# Substitutions in a minibinder against threonyl-tRNA synthetase

The target is threonyl-tRNA synthetase from Actinomycetes.

Target sequence: MSNPIGYADRPGFHRSAAAWLAPTQLVILPISGTELPNAAALARRCARLGLRAQVVGPDRGGLGARIREARPVPYQAVIGAREASADHVAPRLRDGCRLDPQPVSDVIDRISALIAAHSTELWTDATS

Starting binder sequence: SRFRERLARYFDEDQIYRLIDAFWQSPTPEEAERRFPGARELDRRLHEFHRELDREVAAARAAA

Every structure here, and every verdict on how a substitution affects binding, is computed rather than measured.

## Helices 2 and 4

Problem: Is Tyr17Asn with Asp43Val predicted to raise, lower or preserve binding to the target?

Solution: It lowers it greatly. In the starting binder, Tyr17 on helix 2 lies against target Ile31, Arg82 and Glu83 and hydrogen-bonds to that glutamate. Binder Asp43 on helix 4 hydrogen-bonds to the backbone of target Leu63 and Gly64. The variant cannot be placed reliably, and either substitution could be responsible. The start remains the incumbent, the best design so far.

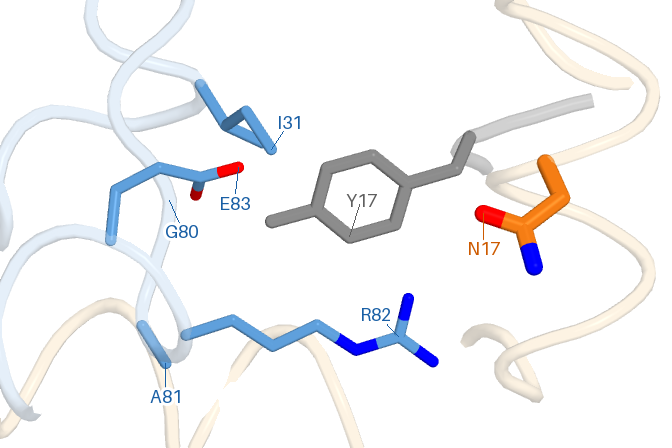
Tyr17Asn is laid onto the earlier pose near target Ile31, Arg82 and Glu83, with the old side chain gray, the new one orange and target residues blue. These views use one predicted model apiece and draw its polar contacts as dashes; a bond that most other predictions lack is treated as absent in the text.

Problem: Does the Leu46Met variant weaken or strengthen the modelled association?

Solution: It does neither. Binder Leu46 on helix 4 only grazes target Leu63, and methionine brushes both that residue and target Ile31. One marginal hydrophobic contact seems as good as another, and leucine stays.

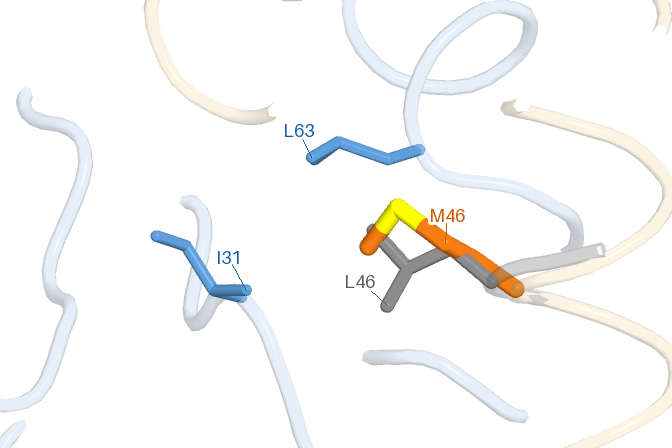
Leu46Met is shown with target Ile31 and Leu63.

Problem: Is the Tyr17Pro variant expected to bind the target worse?

Solution: Yes, far worse, and it is discarded. No dependable bound structure emerges. Proline cannot reproduce the tyrosine's ring packing or its hydrogen bond to target Glu83, and it may also distort helix 2.

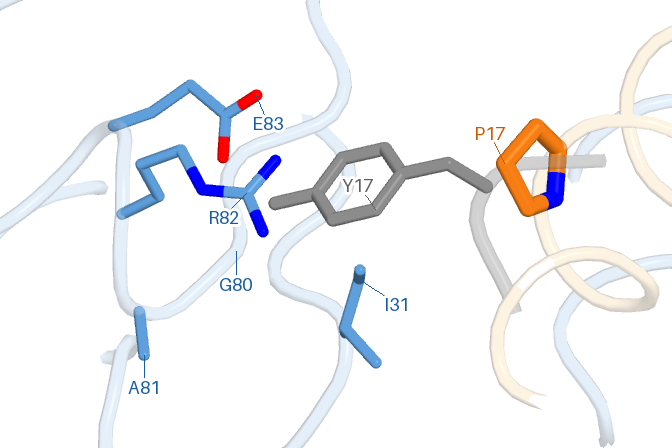
Tyr17Pro is shown with target Ile31, Arg82 and Glu83.

Problem: Does Trp24Phe with Pro29Lys raise, lower or preserve predicted binding?

Solution: It raises it, and both substitutions enter the incumbent. On helix 2, binder Phe24 keeps the tryptophan's contacts with target Gln76, Arg92 and Gly96, and its backbone still bonds to target Arg71. It trades target Ile67 for Leu93 and Cys97. On helix 3, binder Pro29 rests against target Arg68, whereas lysine brings a like charge close to it. That looks unfavorable, so the smaller ring may supply the gain, but this pair cannot establish it.

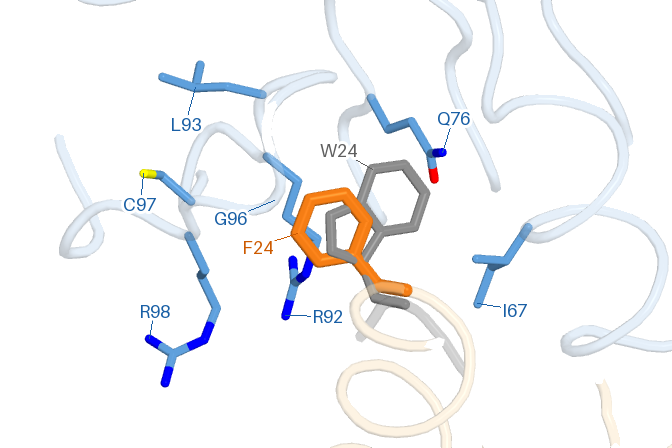
Trp24Phe is shown with target Ile67, Gln76, Arg92, Leu93 and Cys97.

Problem: Does Phe24Lys with His50Leu weaken or strengthen the computed association?

Solution: It weakens it sharply, with no trustworthy placement, so neither is kept. Lysine puts a charge where the binder's ring lies beside target Arg92 and Leu93. Leucine replaces binder His50, which meets target Ile31 and Ser32 from helix 4. Repulsion and lost packing are plausible, though the two effects cannot be separated.

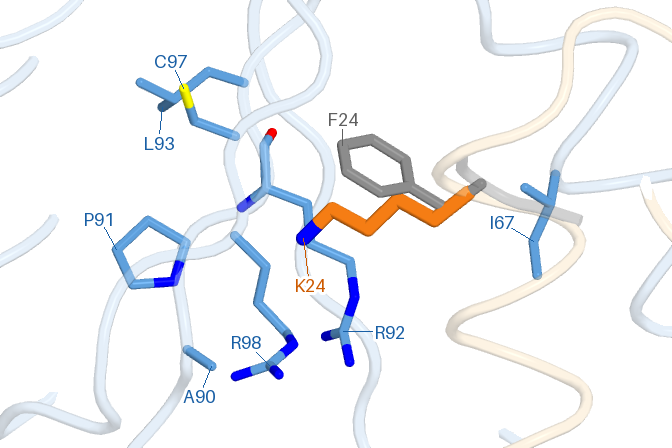
Phe24Lys is laid onto the earlier pose near target Ile67, Arg92, Leu93 and Arg98.

## Helix 1 and the main binding face

Problem: Is the Ala8Leu variant predicted to bind worse?

Solution: No, about equally. Neither residue makes a lasting target contact from this position on helix 1, so the extra bulk apparently has nothing to engage. Alanine stays.

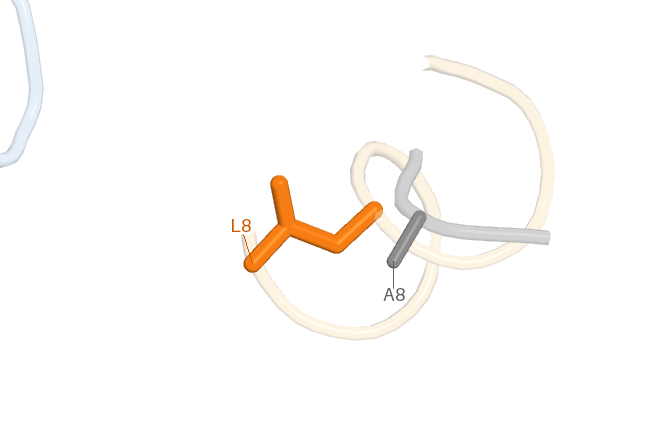
Ala8Leu is shown with no target residue near enough to draw.

Problem: Is Tyr17Asn with Asp21Asn expected to raise, lower or preserve binding?

Solution: It lowers it greatly, and the incumbent stands. Binder Asp21 on helix 2 forms salt bridges with target Arg92 and Arg98, which a neutral amide cannot do. The ring of binder Tyr17 also disappears. Either loss could explain why the variant finds no convincing bound arrangement.

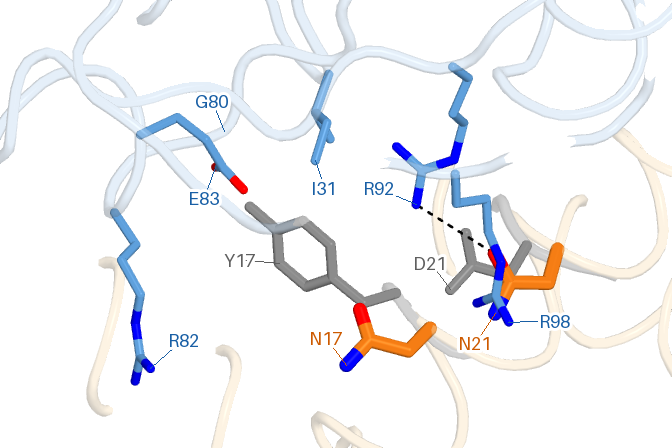
Tyr17Asn and Asp21Asn are shown with target Ile31, Arg82, Glu83, Arg92 and Arg98.

Problem: Does the His50Asn variant weaken or strengthen the predicted association?

Solution: It strengthens it and becomes the incumbent. Where histidine simply leans on target Ile31 and Ser32, asparagine hydrogen-bonds to the backbone of target Ile31 and Gly33 and sits against Ser32 and Pro58. The compact amide probably suits the exposed backbone of this stretch. Elsewhere, the backbone of binder Phe23 gains a bond to target Arg71, and binder Phe24 shifts from target Leu93, Gly96 and Cys97 toward Ile67 and Val78.

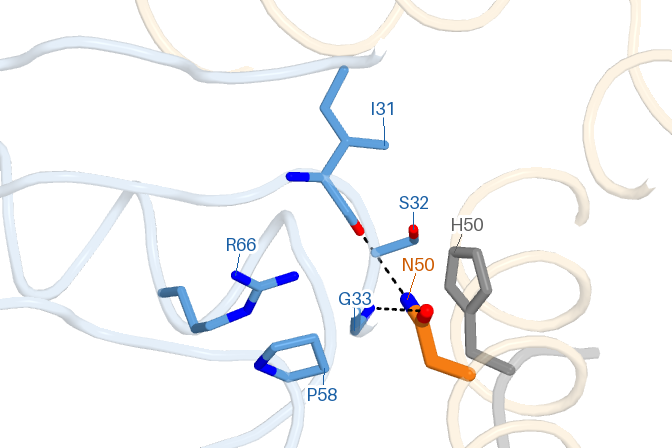
His50Asn is shown with target Ile31, Ser32, Gly33 and Pro58.

Problem: Is the variant with Phe23Tyr and Phe24Trp expected to bind worse?

Solution: No, about equally, and neither is adopted. On helix 2, binder Tyr23 keeps target Gly64 and Ile67, adds Arg68, and moves its backbone bond from target Arg71 to Arg68. Binder Trp24 leaves target Val78 but reaches Gly96, Cys97 and Arg98, with hydrogen bonds to Gln76 and Arg71. Binder Arg4 also gains a salt bridge to target Glu35. These added contacts do not explain the unchanged result.

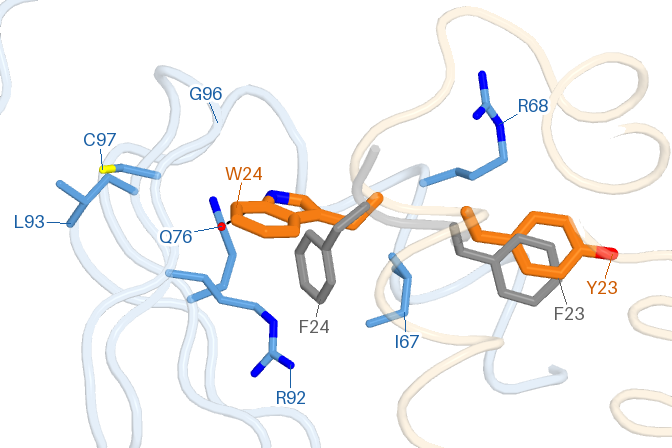
Phe23Tyr and Phe24Trp are shown with target Ile67, Arg68, Gln76 and Arg92.

Problem: Does Phe3Ala with Phe23Arg raise, lower or preserve modelled binding?

Solution: It lowers it, so both phenylalanines stay. Binder Phe3 on helix 1 rests on target Thr34, which alanine scarcely reaches. Binder Arg23 still meets target Gly64 and Ile67 but loses the backbone bond to Arg71, and binder Tyr17 loses its packing with target Arg82. Reduced packing or a positive charge near the target's arginines could account for the decline.

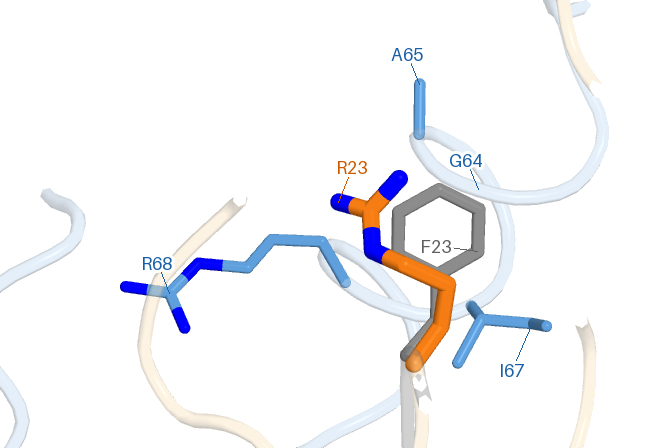
Phe23Arg is shown with target Gly64, Ile67 and Arg68.

Problem: Does the Arg4Trp variant weaken or strengthen the computed association?

Solution: It does neither, and arginine stays. Binder Arg4 on helix 1 touches target Ala81, and tryptophan adds target Glu35, while helix 2 gains some contacts and loses others. Since such different side chains fare alike, this position probably contributes little.

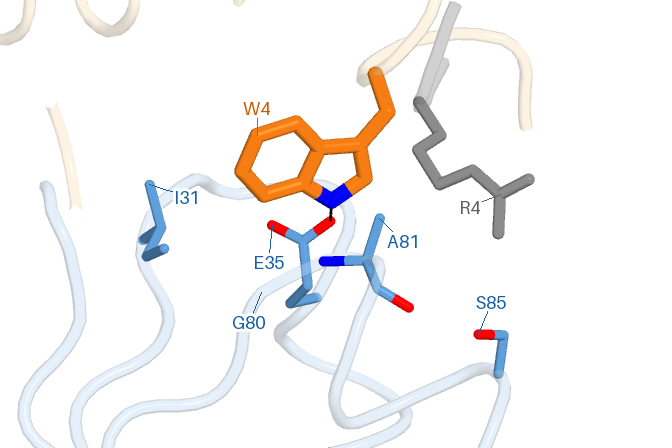
Arg4Trp is shown with target Glu35 and Ala81.

## The target's arginines and the stretch around its Ile31

Problem: Is the Asp21Tyr variant predicted to bind worse?

Solution: Yes, far worse, and aspartate stays. A bulky neutral ring replaces the carboxylate that bridges target Arg92 and Arg98, and no reliable complex results. This single substitution shows that the position matters, probably through charge, fit or both.

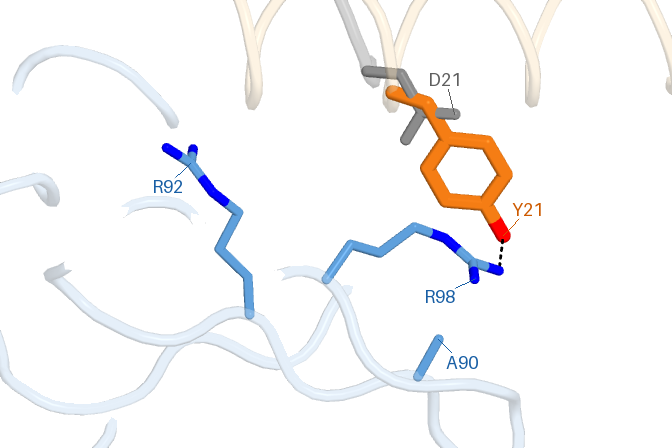
Asp21Tyr is shown with target Ala90, Arg92 and Arg98.

Problem: Does Leu7Phe with Pro27Asp raise, lower or preserve predicted binding?

Solution: It raises it, and both join the incumbent. Binder Leu7 on helix 1 has no consistent target contact, whereas phenylalanine reaches target Ile31 and Ser32. In the loop after helix 2, binder Pro27 only skims target Arg68 and Arg71, whereas aspartate forms a salt bridge with Arg71. Each substitution gives a nearly idle position a suitable partner, but their shares of the gain are unknown.

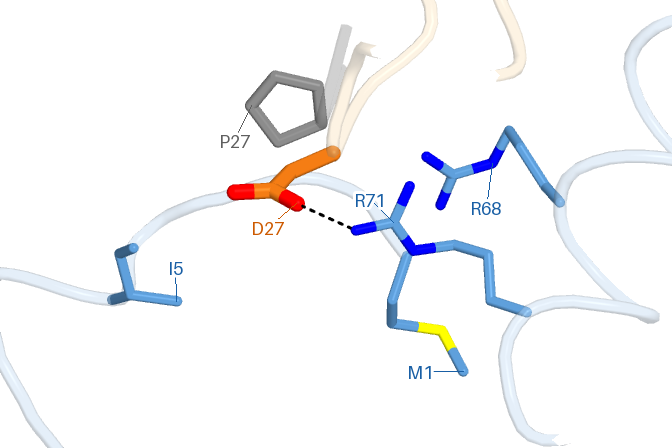
Pro27Asp is shown with target Arg68 and Arg71.

Problem: Does the Leu53Ala variant weaken or strengthen the modelled association?

Solution: It does neither, and leucine stays. Binder Leu53 on helix 4 covers target Gly33, a contact alanine gives up. Binder Phe3 also leaves target Thr34, and binder Asn50 loses its bond to target Gly33. These contacts appear dispensable here.

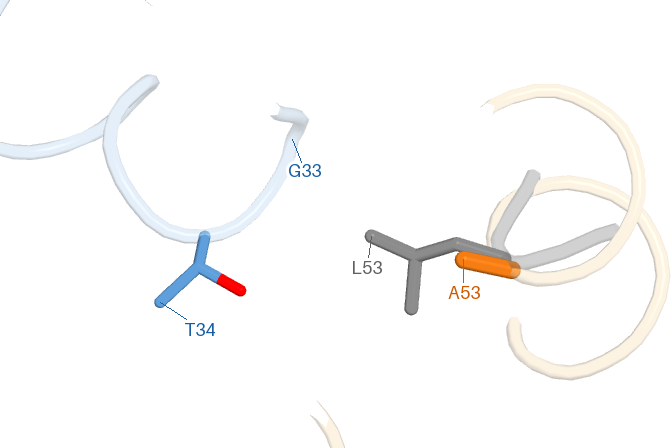
Leu53Ala is shown with target Gly33 and Thr34.

Problem: Is the variant with Leu46Gln and Asn50Asp expected to bind worse?

Solution: Yes, worse, and it is set aside. Binder Leu46 now nestles against target Ile31 and Leu63, and glutamine exchanges that packing for a hydrogen bond to the Ile31 backbone. Binder Asp50 keeps the bond to target Gly33 but bonds to Ser32 in place of Ile31. The cost may lie in lost hydrophobic contact or in aspartate's lack of a side-chain hydrogen-bond donor.

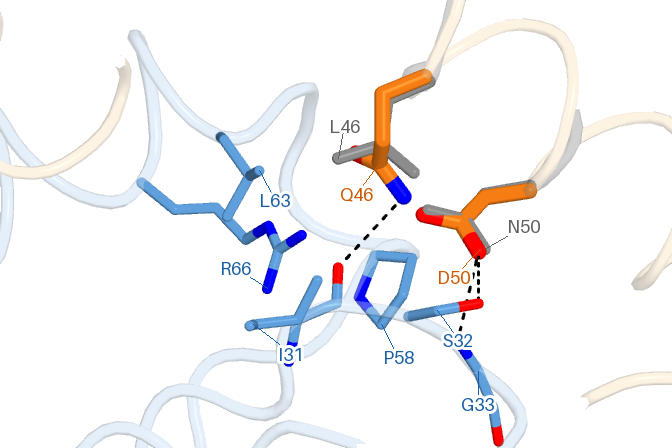
Leu46Gln and Asn50Asp are shown with target Ile31, Ser32, Gly33, Pro58 and Leu63.

## The rings of helix 2 and the face of helix 4

Problem: Is Phe24Trp alone predicted to raise, lower or preserve binding?

Solution: It lowers it, so phenylalanine stays. Tryptophan retains target Ile67, Gln76, Arg92 and the backbone bond to Arg71, but loses Leu93, Gly96 and Cys97. Binder Ile20 and Asp21 also lose packing with target Arg92 and Arg98, respectively. The smaller ring seems to fit better here. Context may matter, since the same substitution paired with Phe23Tyr costs an earlier incumbent nothing apparent.

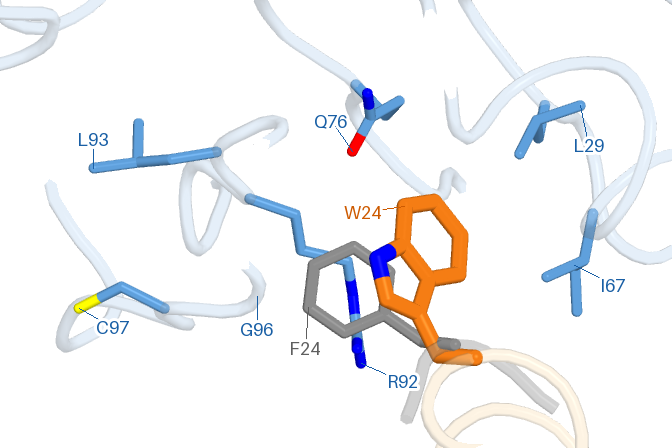
Phe24Trp is shown with target Ile67, Gln76, Arg92, Leu93, Gly96 and Cys97.

Problem: Does Tyr17Leu with Phe24Tyr weaken or strengthen the computed association?

Solution: It weakens it severely, and neither is kept. Binder Leu17 holds none of the tyrosine's contacts with target Ile31, Arg82 and Glu83. Binder Tyr24 hydrogen-bonds to target Gln76 but leaves Leu93, Gly96 and Cys97. The result matches every other variant lacking binder Tyr17, although the new hydroxyl at position 24 may contribute.

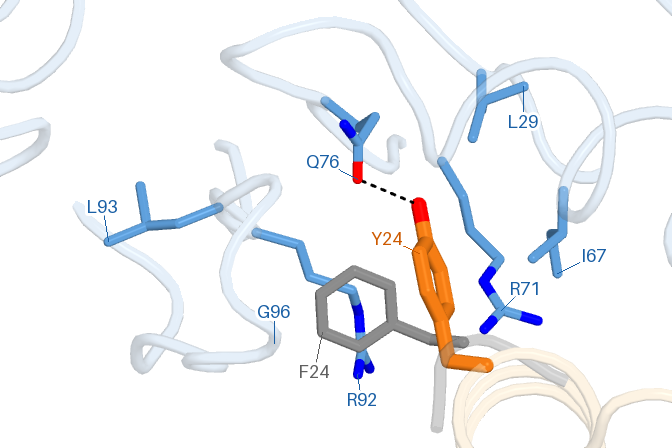
Phe24Tyr is shown with target Ile67, Arg71, Gln76 and Arg92.

Problem: Is the variant with Asp43Tyr and Phe49Leu predicted to bind worse?

Solution: Yes, far worse, with no credible bound structure, and the incumbent stands. Binder Asp43 bonds to the backbone of target Leu63 and Gly64 at the start of a helix, a site well suited to a small carboxylate. Binder Phe49 on helix 4 only grazes target Ser32. Losing the aspartate is therefore the likelier cause, though it is never tested alone.

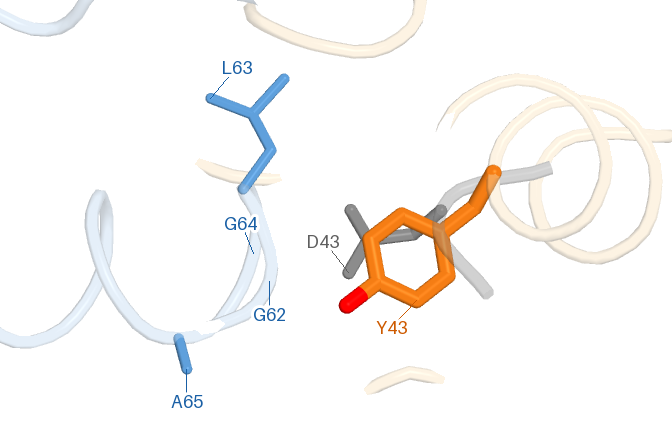
Asp43Tyr is shown with target Gly62, Leu63, Gly64 and Ala65.

## The whole interface

The best design overall carries Leu7Phe, Trp24Phe, Pro27Asp, Pro29Lys and His50Asn. Its interface is modelled with confidence, and it is predicted to bind far better than the start.

Final binder sequence: SRFRERFARYFDEDQIYRLIDAFFQSDTKEEAERRFPGARELDRRLHEFNRELDREVAAARAAA

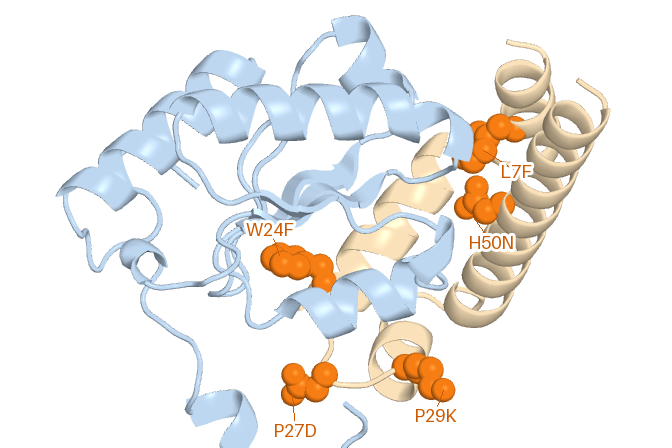
The final complex is shown with the target pale blue, the binder pale orange and the side chains that differ from the start as orange spheres.

The predictions favor a binder anchored by helix 2. They prefer tyrosine at position 17 against target Ile31, Arg82 and Glu83, aspartate at 21 between target Arg92 and Arg98, and phenylalanine at 24. Binder Ile20 and an aromatic ring at 23 complete the packing around target Ile67, though Ile20 is never varied.

On helix 4, they favor small polar side chains that bond to the target's backbone, namely aspartate at 43 and asparagine at 50, with a hydrophobic residue at 46. Phenylalanine at binder position 7 and aspartate at 27 are favored as a pair, while lysine at 29 has no separately shown benefit. Binder positions 4, 8 and 53 tolerate the substitutions tried.

The predictions argue most strongly against replacing binder Tyr17 or Asp21. On the less certain evidence of paired substitutions, they also discourage removing binder Asp43, making position 46 polar, or placing a positive charge at 23 or 24 among the target's arginines.